The target was the siderophore-interacting protein C-terminal domain-containing protein from Agreia.

Target sequence: MTEAGAMPTTAGRVLLAGDSSIIPVIRGLIETLPDTARGQIFVEVASAEDITPLETPERITVSWLARDVRGAAPGEVLDQAVRAWVSEMTTGDVLVDGADLCVWLGGEAARIDTLRSELAERLGSSRETLAR

Starting nanobody (VHH), numbered sequentially: DVQLVESGGGLVQPGGSLRLSCAASGFTIYDYNMGWFRQAPGKEREFIGAIQRRKYTIFYAISEKGRFTISRDNSKNTLYLQMNSLRPEDTAVYYCAKSDTDESYDENKFIYWGQGTLVTVSS

Predicted structure:
């Protein structure tokens, strides 16, 4: 089984990121997480009207990122937020707290494929999973 | 008795970072939607984002390329705005605000405000 639906649950932190078109997939991934899971969820939306509640473990932060105030292209705000988060949370190819990182990136924007490839190269073998 | 006091502003060079704090008294910030706003000279007040009461859900109306991060420390009853890679256009008075509704995304529901802290970004 190599699909994104098999999220590791006992190590480190998770990063789940995508746009509003794949919120149901994100919900499914959240359901695989233990109550003790830590990490970050980023969801890009066109506007605040697209926000829907997500029920997550307490130690997971959910950030909704709107495009409309800045007129951003699809995937642009998400790409920037993920890169900034990874930059702050890692030193070299590892998390600053030494935990393993599991990354899932989804969405319709073509730049997400590019982001996925660049994170795989940056994080190398120290990441447990990078899926789409 | 309810009070919000922003701090951490000041003069910073482009590319610098600041962490703004909003110390709350008279209420527990965990129980309320809390937000950050800014107003540059001659411009309309701009909603940055908010953290939802009793959750770790944050909405960003503007994220400025991931440079701004909202967080809350419940043990210190303090709201934070981390701003990295600052630019001259980030120059503004920054305000924290408290809402009494469940909707963290509705900027018009933030009716309790601090005095603001000035951030000036210039060389």
């Amino acid at each position: 089984m190599t699909e994104a639906g098999a999220m590791p649950t006992t190590a480190g932190r998770v990063l789940l990121a995508g746009d509003s078109s794949i919120i149901p997939v994100i919900r499914g991934l959240i359901e695989t997480l233990p109550d003790t899971a830590r990490g970050q969820i980023f969801v890009e939306v066109a506007s605040a009207e697209d926000i829907t509640p997500l029920e997550t473990p307490e130690r997971i932060t959910v950030s909704w990122l709107a495009r409309d105030v800045r007129g951003a292209a699809p995937g642009e705000v998400l790409d920037q937020a993920v890169r900034a988060w990874v930059s702050e949370m890692t030193t070299g190819d590892v998390l600053v707290d030494g935990a393993d990182l599991c990354v899932w990136l989804g969405g319709e924007a073509a730049r997400i494929d590019t982001l996925r490839s660049e994170l795989a190269e940056r994080l190398g073998s120290s990441r447990e999973t990078l899926a789409r | 008795d309810v009070q919000l006091v922003e701090s951490g502003g000041g003069l910073v060079q482009p590319g610098g970072s600041l962490r703004l704090s909003c110390a709350a008294s008279g209420f527990t910030i965990y129980d309320y939607n809390m937000g950050w706003f800014r107003q540059a000279p001659g411009k309309e007040r701009e909603f940055i984002g908010a953290i939802q009461r009793r959750k770790y859900t944050i909405f960003y109306a503007i994220s400025e390329k991931g440079r701004f991060t909202i967080s809350r420390d419940n043990s210190k009853n303090t709201l934070y705005l981390q701003m990295n890679s600052l630019r001259p256009e980030d120059t503004a008075v920054y305000y924290c605000a408290k809402s009494d509704t469940d909707e963290s995304y509705d900027e018009n529901k933030f009716i309790y405000w601090g005095q603001g802290t000035l951030v000036t970004v210039s060389s």

All structures and binding outcomes reported here came from computation, not from experiment.

## Round 1: Tyr56→Asn

Tyr56→Asn was assessed against the starting design, and the verdict was a large predicted gain. In the binder's CDR2, tyrosine had rested against target loop residue Glu58. Asparagine instead hydrogen-bonded to the backbone of Glu58, while main-chain pairing with target Val62 persisted. A short amide apparently suited this exposed backbone better than a bulky ring. The mutation was carried forward.

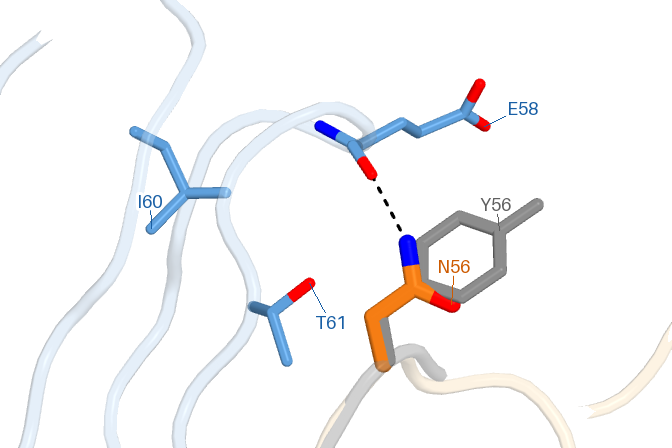
Tyr56→Asn is shown with the old side chain in gray, the new one in orange, and target Glu58, Ile60 and Thr61 in blue. Only one of the repeated predictions is pictured each time, with dashes for its possible hydrogen bonds; the text counts only contacts that most of the models share.

## Round 2: Thr57→Ser

Of the running best and the Thr57→Ser variant, the better predicted binder was the running best. Threonine at this CDR2 position had packed against Val62 on a target strand, whereas serine formed a hydrogen bond to target Trp64. Serine lacks threonine's methyl group, and the new polar contact probably did not repay the lost packing.

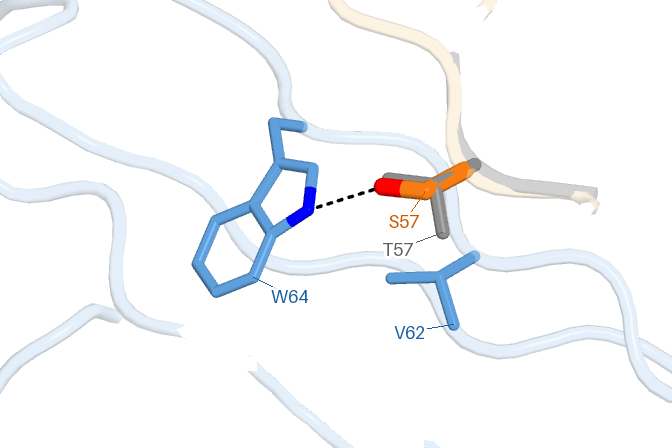
Thr57→Ser is shown beside target Val62 and Trp64.

## Round 3: Thr57→Met

The Thr57→Met variant's predicted affinity sank far below that of the running best. Threonine's contact with target Val62 gave way to a complex that could not be modelled reliably. A long, flexible side chain may fit poorly where the two backbones run close together.

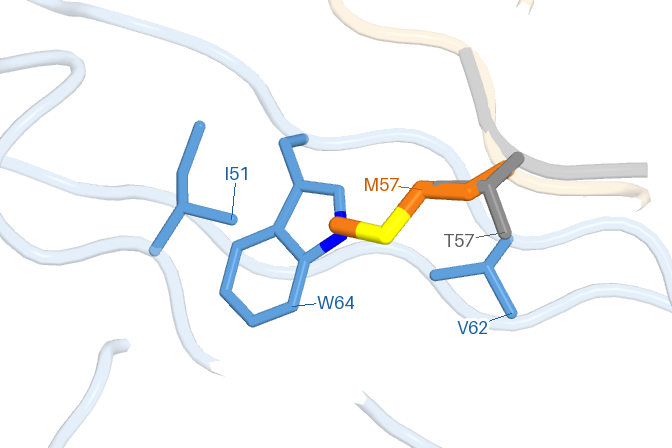
Thr57→Met is overlaid on the earlier design's pose, near target Ile51, Val62 and Trp64.

## Round 4: Thr57→Asp

When Thr57→Asp was introduced into the running best, predicted binding was greatly weakened. Aspartate only grazed target Leu54, Val62 and Trp64, where threonine had sat against Val62. These neighbours are largely nonpolar and probably offered a carboxylate little compensation for shedding its surrounding water.

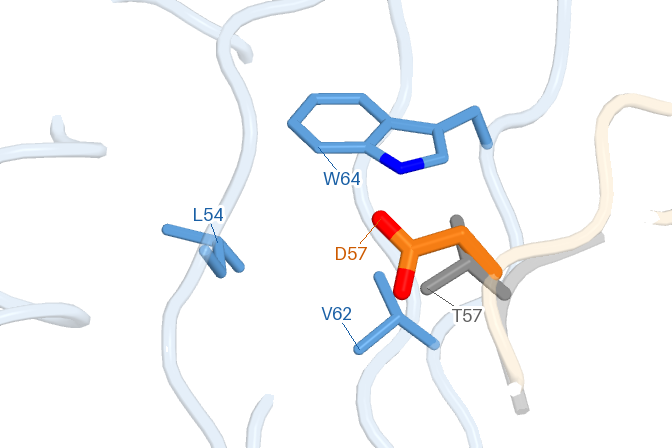
Thr57→Asp is shown with target Leu54, Val62 and Trp64.

## Round 5: Phe59→Ile

As a variant of the running best, Phe59→Ile was predicted to be a much weaker binder. The CDR2 phenylalanine had covered a hydrophobic patch formed by target Ala48, Ile51, Trp64 and Ala66. With isoleucine, no dependable binding arrangement emerged. Hydrophobicity alone seemed insufficient, perhaps because a smaller, branched side chain cannot span the same surface as a flat ring.

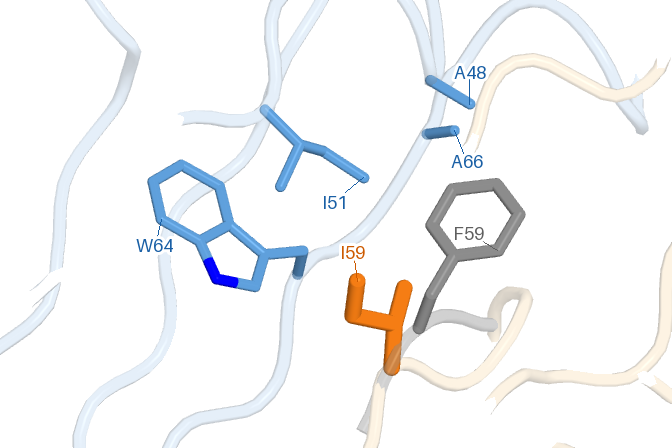
Phe59→Ile is shown among target Ala48, Ile51, Trp64 and Ala66.

## Round 6: Lys55→Tyr

In the calculations, Lys55→Tyr appeared to compromise binding severely. This CDR2 lysine had formed a salt bridge with Glu55 in a target loop, and the tyrosine variant could not be placed with confidence. A neutral ring cannot reproduce that charge pairing, which was a plausible cause of the loss.

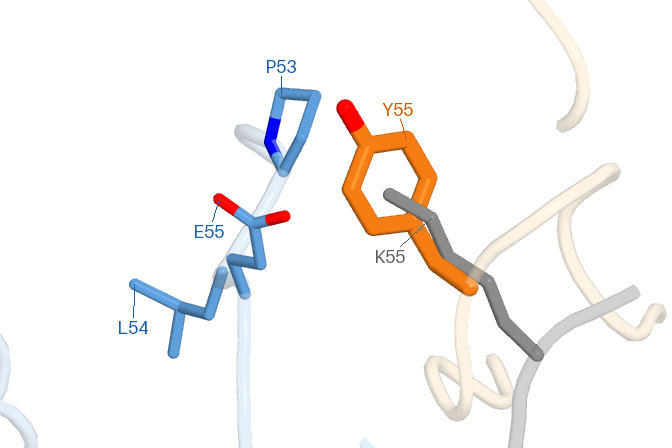
Lys55→Tyr is shown beside target Pro53, Leu54 and Glu55.

## Round 7: Asn56→Lys

Evaluation of Asn56→Lys returned a large predicted loss. Lysine kept the main-chain link to target Val62 but lay against Thr61 instead of bonding to the Glu58 backbone. The binder also shifted, and its framework Glu64 lost a salt bridge with target Arg70. The penalty may therefore have reflected both the missing local bond and disruption farther along the interface.

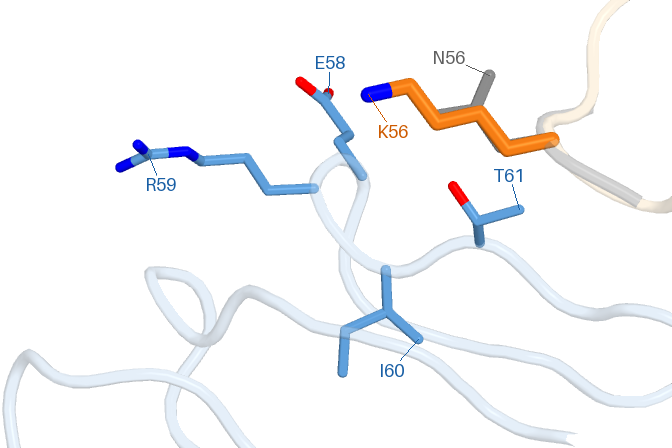
Asn56→Lys is shown with target Glu58, Arg59, Ile60 and Thr61.

## Round 8: Phe59→Met

Between the running best and the Phe59→Met variant, the predictions favored the running best by a wide margin. Phenylalanine had contacted target Ala48, Ile51, Trp64 and Ala66, but methionine yielded no trustworthy model. Together with the isoleucine result, this suggested that neither a flexible nor a branched nonpolar chain could stand in for the rigid ring.

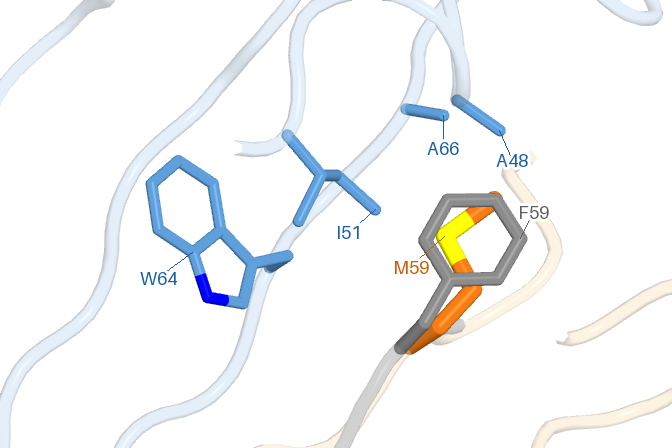
Phe59→Met is shown among target Ala48, Ile51, Trp64 and Ala66.

## Round 9: Tyr105→Glu

The computed affinity of the Tyr105→Glu variant fell far below that of the running best. Tyr105, in CDR3, had leaned on target Ile51, and with glutamate the binding mode became uncertain. The mutation removed an aromatic surface and introduced a charge beside a hydrophobic residue, either of which could have been costly.

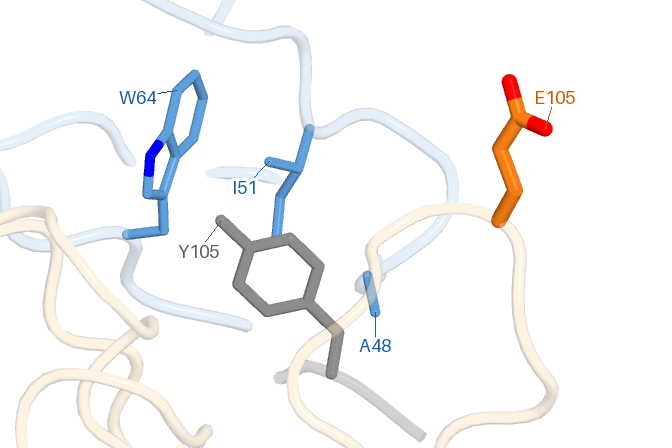
Tyr105→Glu is overlaid on the earlier design's pose, near target Ala48, Ile51 and Trp64.

## Round 10: Asn56→Thr

Introducing Asn56→Thr into the running best sharply weakened modelled binding. Asparagine had bonded to the backbones of target Glu58 and Val62, whereas the threonine variant had no well-defined placement. Although also small and polar, threonine branches close to the main chain, and its hydroxyl may not reach as far as the amide did.

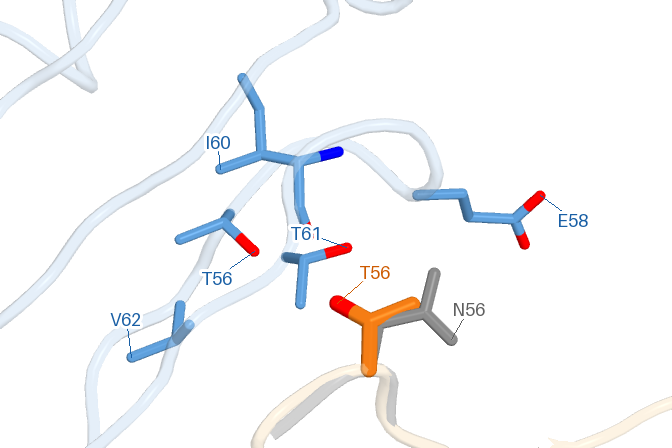
Asn56→Thr is overlaid on the earlier design's pose, with target Thr56, Glu58, Ile60, Thr61 and Val62.

## Round 11: Asn56→Gln

Relative to the running best, Asn56→Gln was a weaker predicted binder. Glutamine preserved main-chain pairing with target Val62 but lost the bond to the Glu58 backbone. Elsewhere, binder Asn84 gained a hydrogen bond to target Glu88, which evidently did not make up the difference. Since glutamine carries the same amide one methylene farther out, side-chain length appeared to matter here.

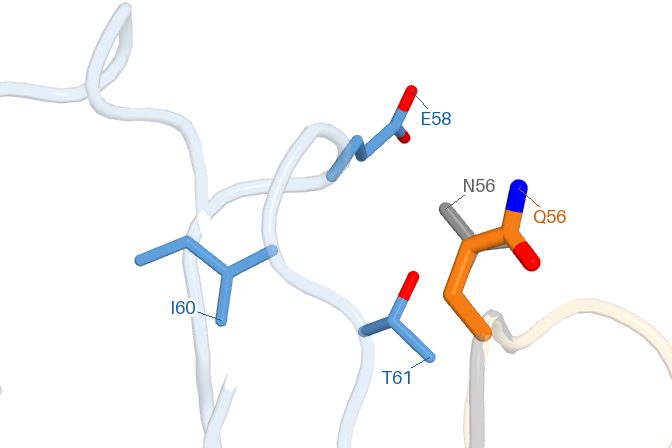
Asn56→Gln is shown beside target Glu58, Ile60 and Thr61.

## Round 12: Thr57→Leu

According to the modelling, Thr57→Leu appeared to impair binding greatly. Leucine might have suited threonine's nonpolar partner, target Val62, but the variant produced no convincing complex. As with methionine, the likely difficulty was too much bulk beside the paired backbones.

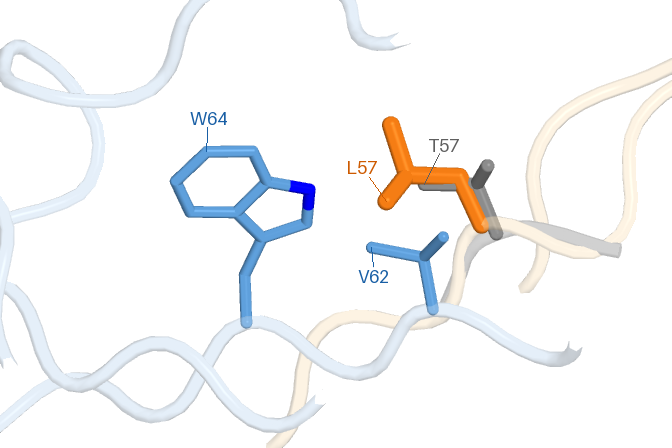
Thr57→Leu is overlaid on the earlier design's pose, beside target Val62 and Trp64.

## Round 13: Ile58→Tyr

The verdict on Ile58→Tyr was a predicted loss. The CDR2 isoleucine had engaged target Val62 and Trp64 through main-chain hydrogen bonds. Tyrosine retained these and added packing against target Thr61 and Ser63, so the contacts did not explain the decline. One possibility was that β-branched isoleucine better supported the extended conformation needed for strand pairing.

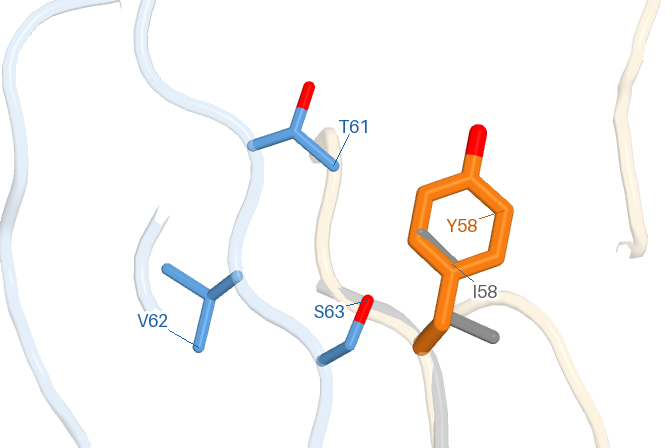
Ile58→Tyr is shown opposite target Thr61, Val62 and Ser63.

## Round 14: Tyr105→Ile

Of the running best and the Tyr105→Ile variant, the running best was expected to bind far better. Tyrosine's contact with target Ile51 had no clear counterpart, because the variant's position on the target was unresolved. That a nonpolar replacement fared badly, as glutamate had, pointed to loss of the large aromatic side chain as the shared cause.

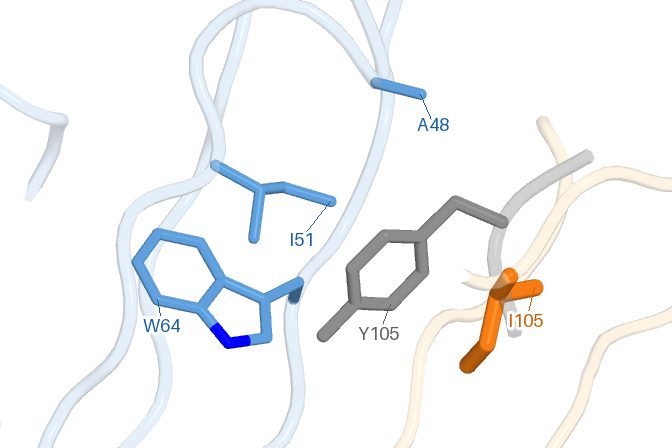
Tyr105→Ile is overlaid on the earlier design's pose, near target Ala48, Ile51 and Trp64.

## Round 15: Ile58→Glu

The Ile58→Glu variant's modelled affinity dropped far below that of the running best. Glutamate kept isoleucine's backbone bonds to target Val62 and Trp64 and added a hydrogen bond to Ser63. However, the salt bridge between binder Glu64 and target Arg70 disappeared. That loss, possibly combined with glutamate's lower strand propensity, may have outweighed the added bond.

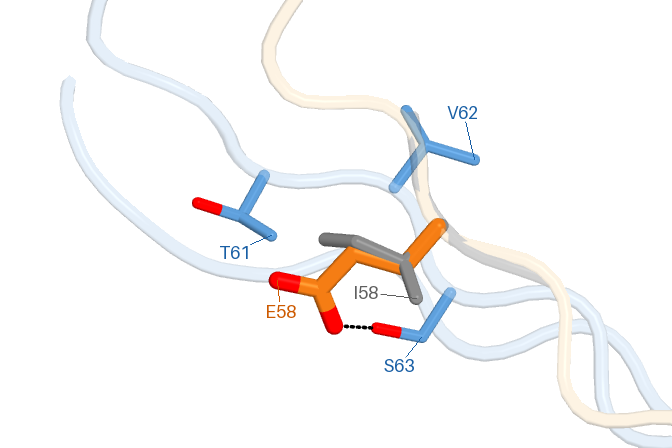
Ile58→Glu is shown opposite target Thr61, Val62 and Ser63.

## Round 16: Ile58→Phe

When Ile58→Phe was placed in the running best, computed binding was weakened. The backbone bonds to target Val62 and Trp64 remained, and the ring gained contact with Thr61. Again the contacts offered no explanation, although all three replacements at this position were consistent with a preference for a β-branched residue.

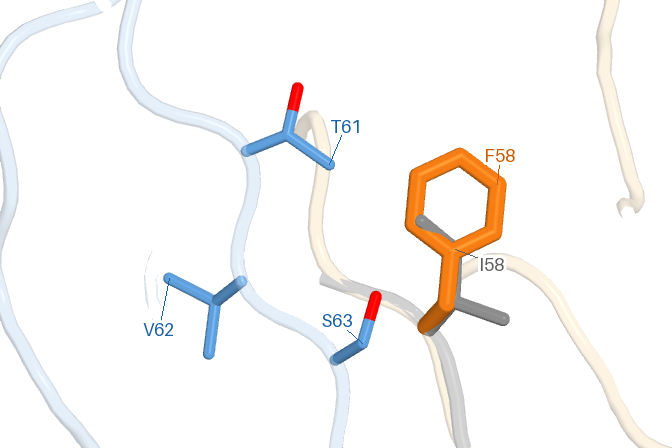
Ile58→Phe is shown with target Thr61, Val62 and Ser63.

## Round 17: Phe59→Asp

As a variant of the running best, Phe59→Asp was a far weaker binder in the predictions. The ring that had covered target Ala48, Ile51, Trp64 and Ala66 was gone, and no reliable structure was obtained. A small, charged residue is poorly matched to such a patch, but the earlier nonpolar substitutions suggested that removing the ring was damaging in itself.

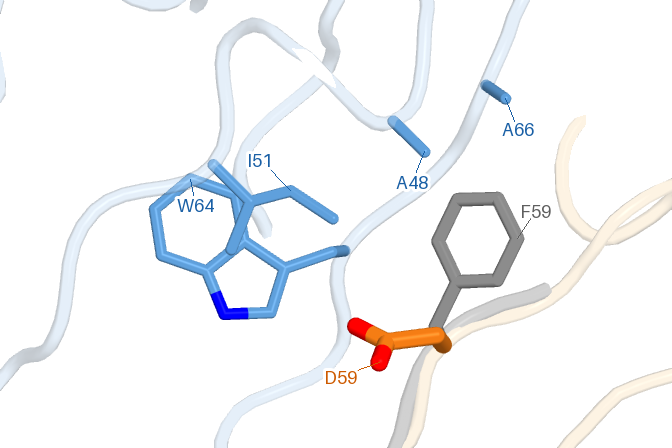
Phe59→Asp is overlaid on the earlier design's pose, among target Ala48, Ile51, Trp64 and Ala66.

## Round 18: Ser104→Tyr

In the calculations, Ser104→Tyr appeared to boost binding. Serine at this CDR3 position had made no consistent contact with the target. Tyrosine only brushed target Ile51 and Trp64, but the neighbouring binder residue, Tyr105, gained packing against target Ala48. The benefit may thus have been partly indirect, with the new ring settling CDR3 over the hydrophobic patch. The mutation was retained.

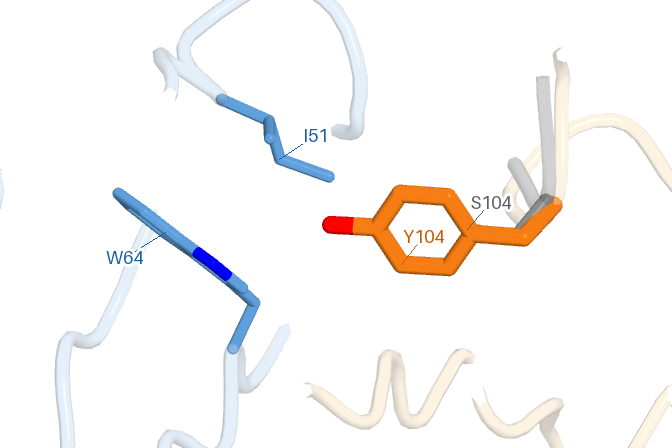
Ser104→Tyr is shown beside target Ile51 and Trp64.

## Final design and target preferences

The highest-ranked variant in the series was Tyr56→Asn/Ser104→Tyr. It was predicted to bind far better than the starting design, and its interface was modelled with confidence.

Final sequence: DVQLVESGGGLVQPGGSLRLSCAASGFTIYDYNMGWFRQAPGKEREFIGAIQRRKNTIFYAISEKGRFTISRDNSKNTLYLQMNSLRPEDTAVYYCAKSDTDEYYDENKFIYWGQGTLVTVSS

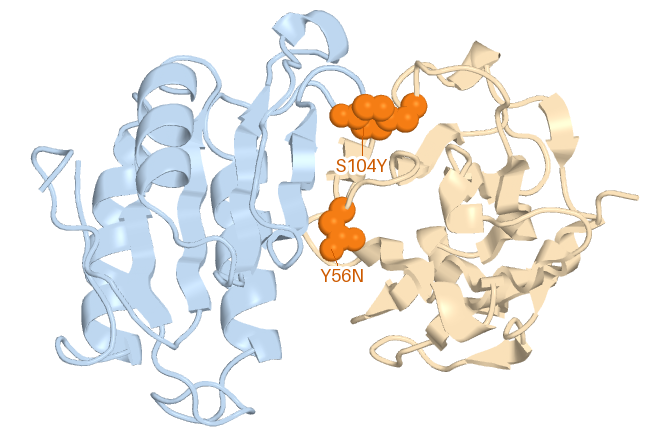
The final complex is shown with the target in pale blue, the binder in pale orange, and the side chains from Tyr56→Asn/Ser104→Tyr as orange spheres.

The predictions favored a binder that paired its backbone with the target strand, through Asn56, Ile58 and framework Tyr60 on the binder and Val62, Trp64 and Ala66 on the target. Along this stretch, they preferred a short amide at position 56 to reach the target Glu58 backbone, a compact threonine at 57 against target Val62, and isoleucine at 58. The target's hydrophobic patch around Ala48 and Ile51 was best served by aromatic residues, namely binder Phe59 and Tyr105, with Tyr104 alongside.

Complementary charges flanked this core: binder Lys55 paired with target Glu55, and binder Glu46 and Glu64 with target Arg70, although binder Arg38 placed a like charge nearby. Framework Tyr60, Ile62 and Lys65 supplied further packing, but no framework position was varied, so preferences there remained untested.

The predictions argued against removing the rings at binder positions 59 and 105, placing bulk or negative charge at 57, changing the side chain's reach at 56, or giving up the salt bridge at 55. New hydrogen bonds or packing at 57 and 58 brought no predicted benefit, and the favored designs kept β-branched residues at both positions.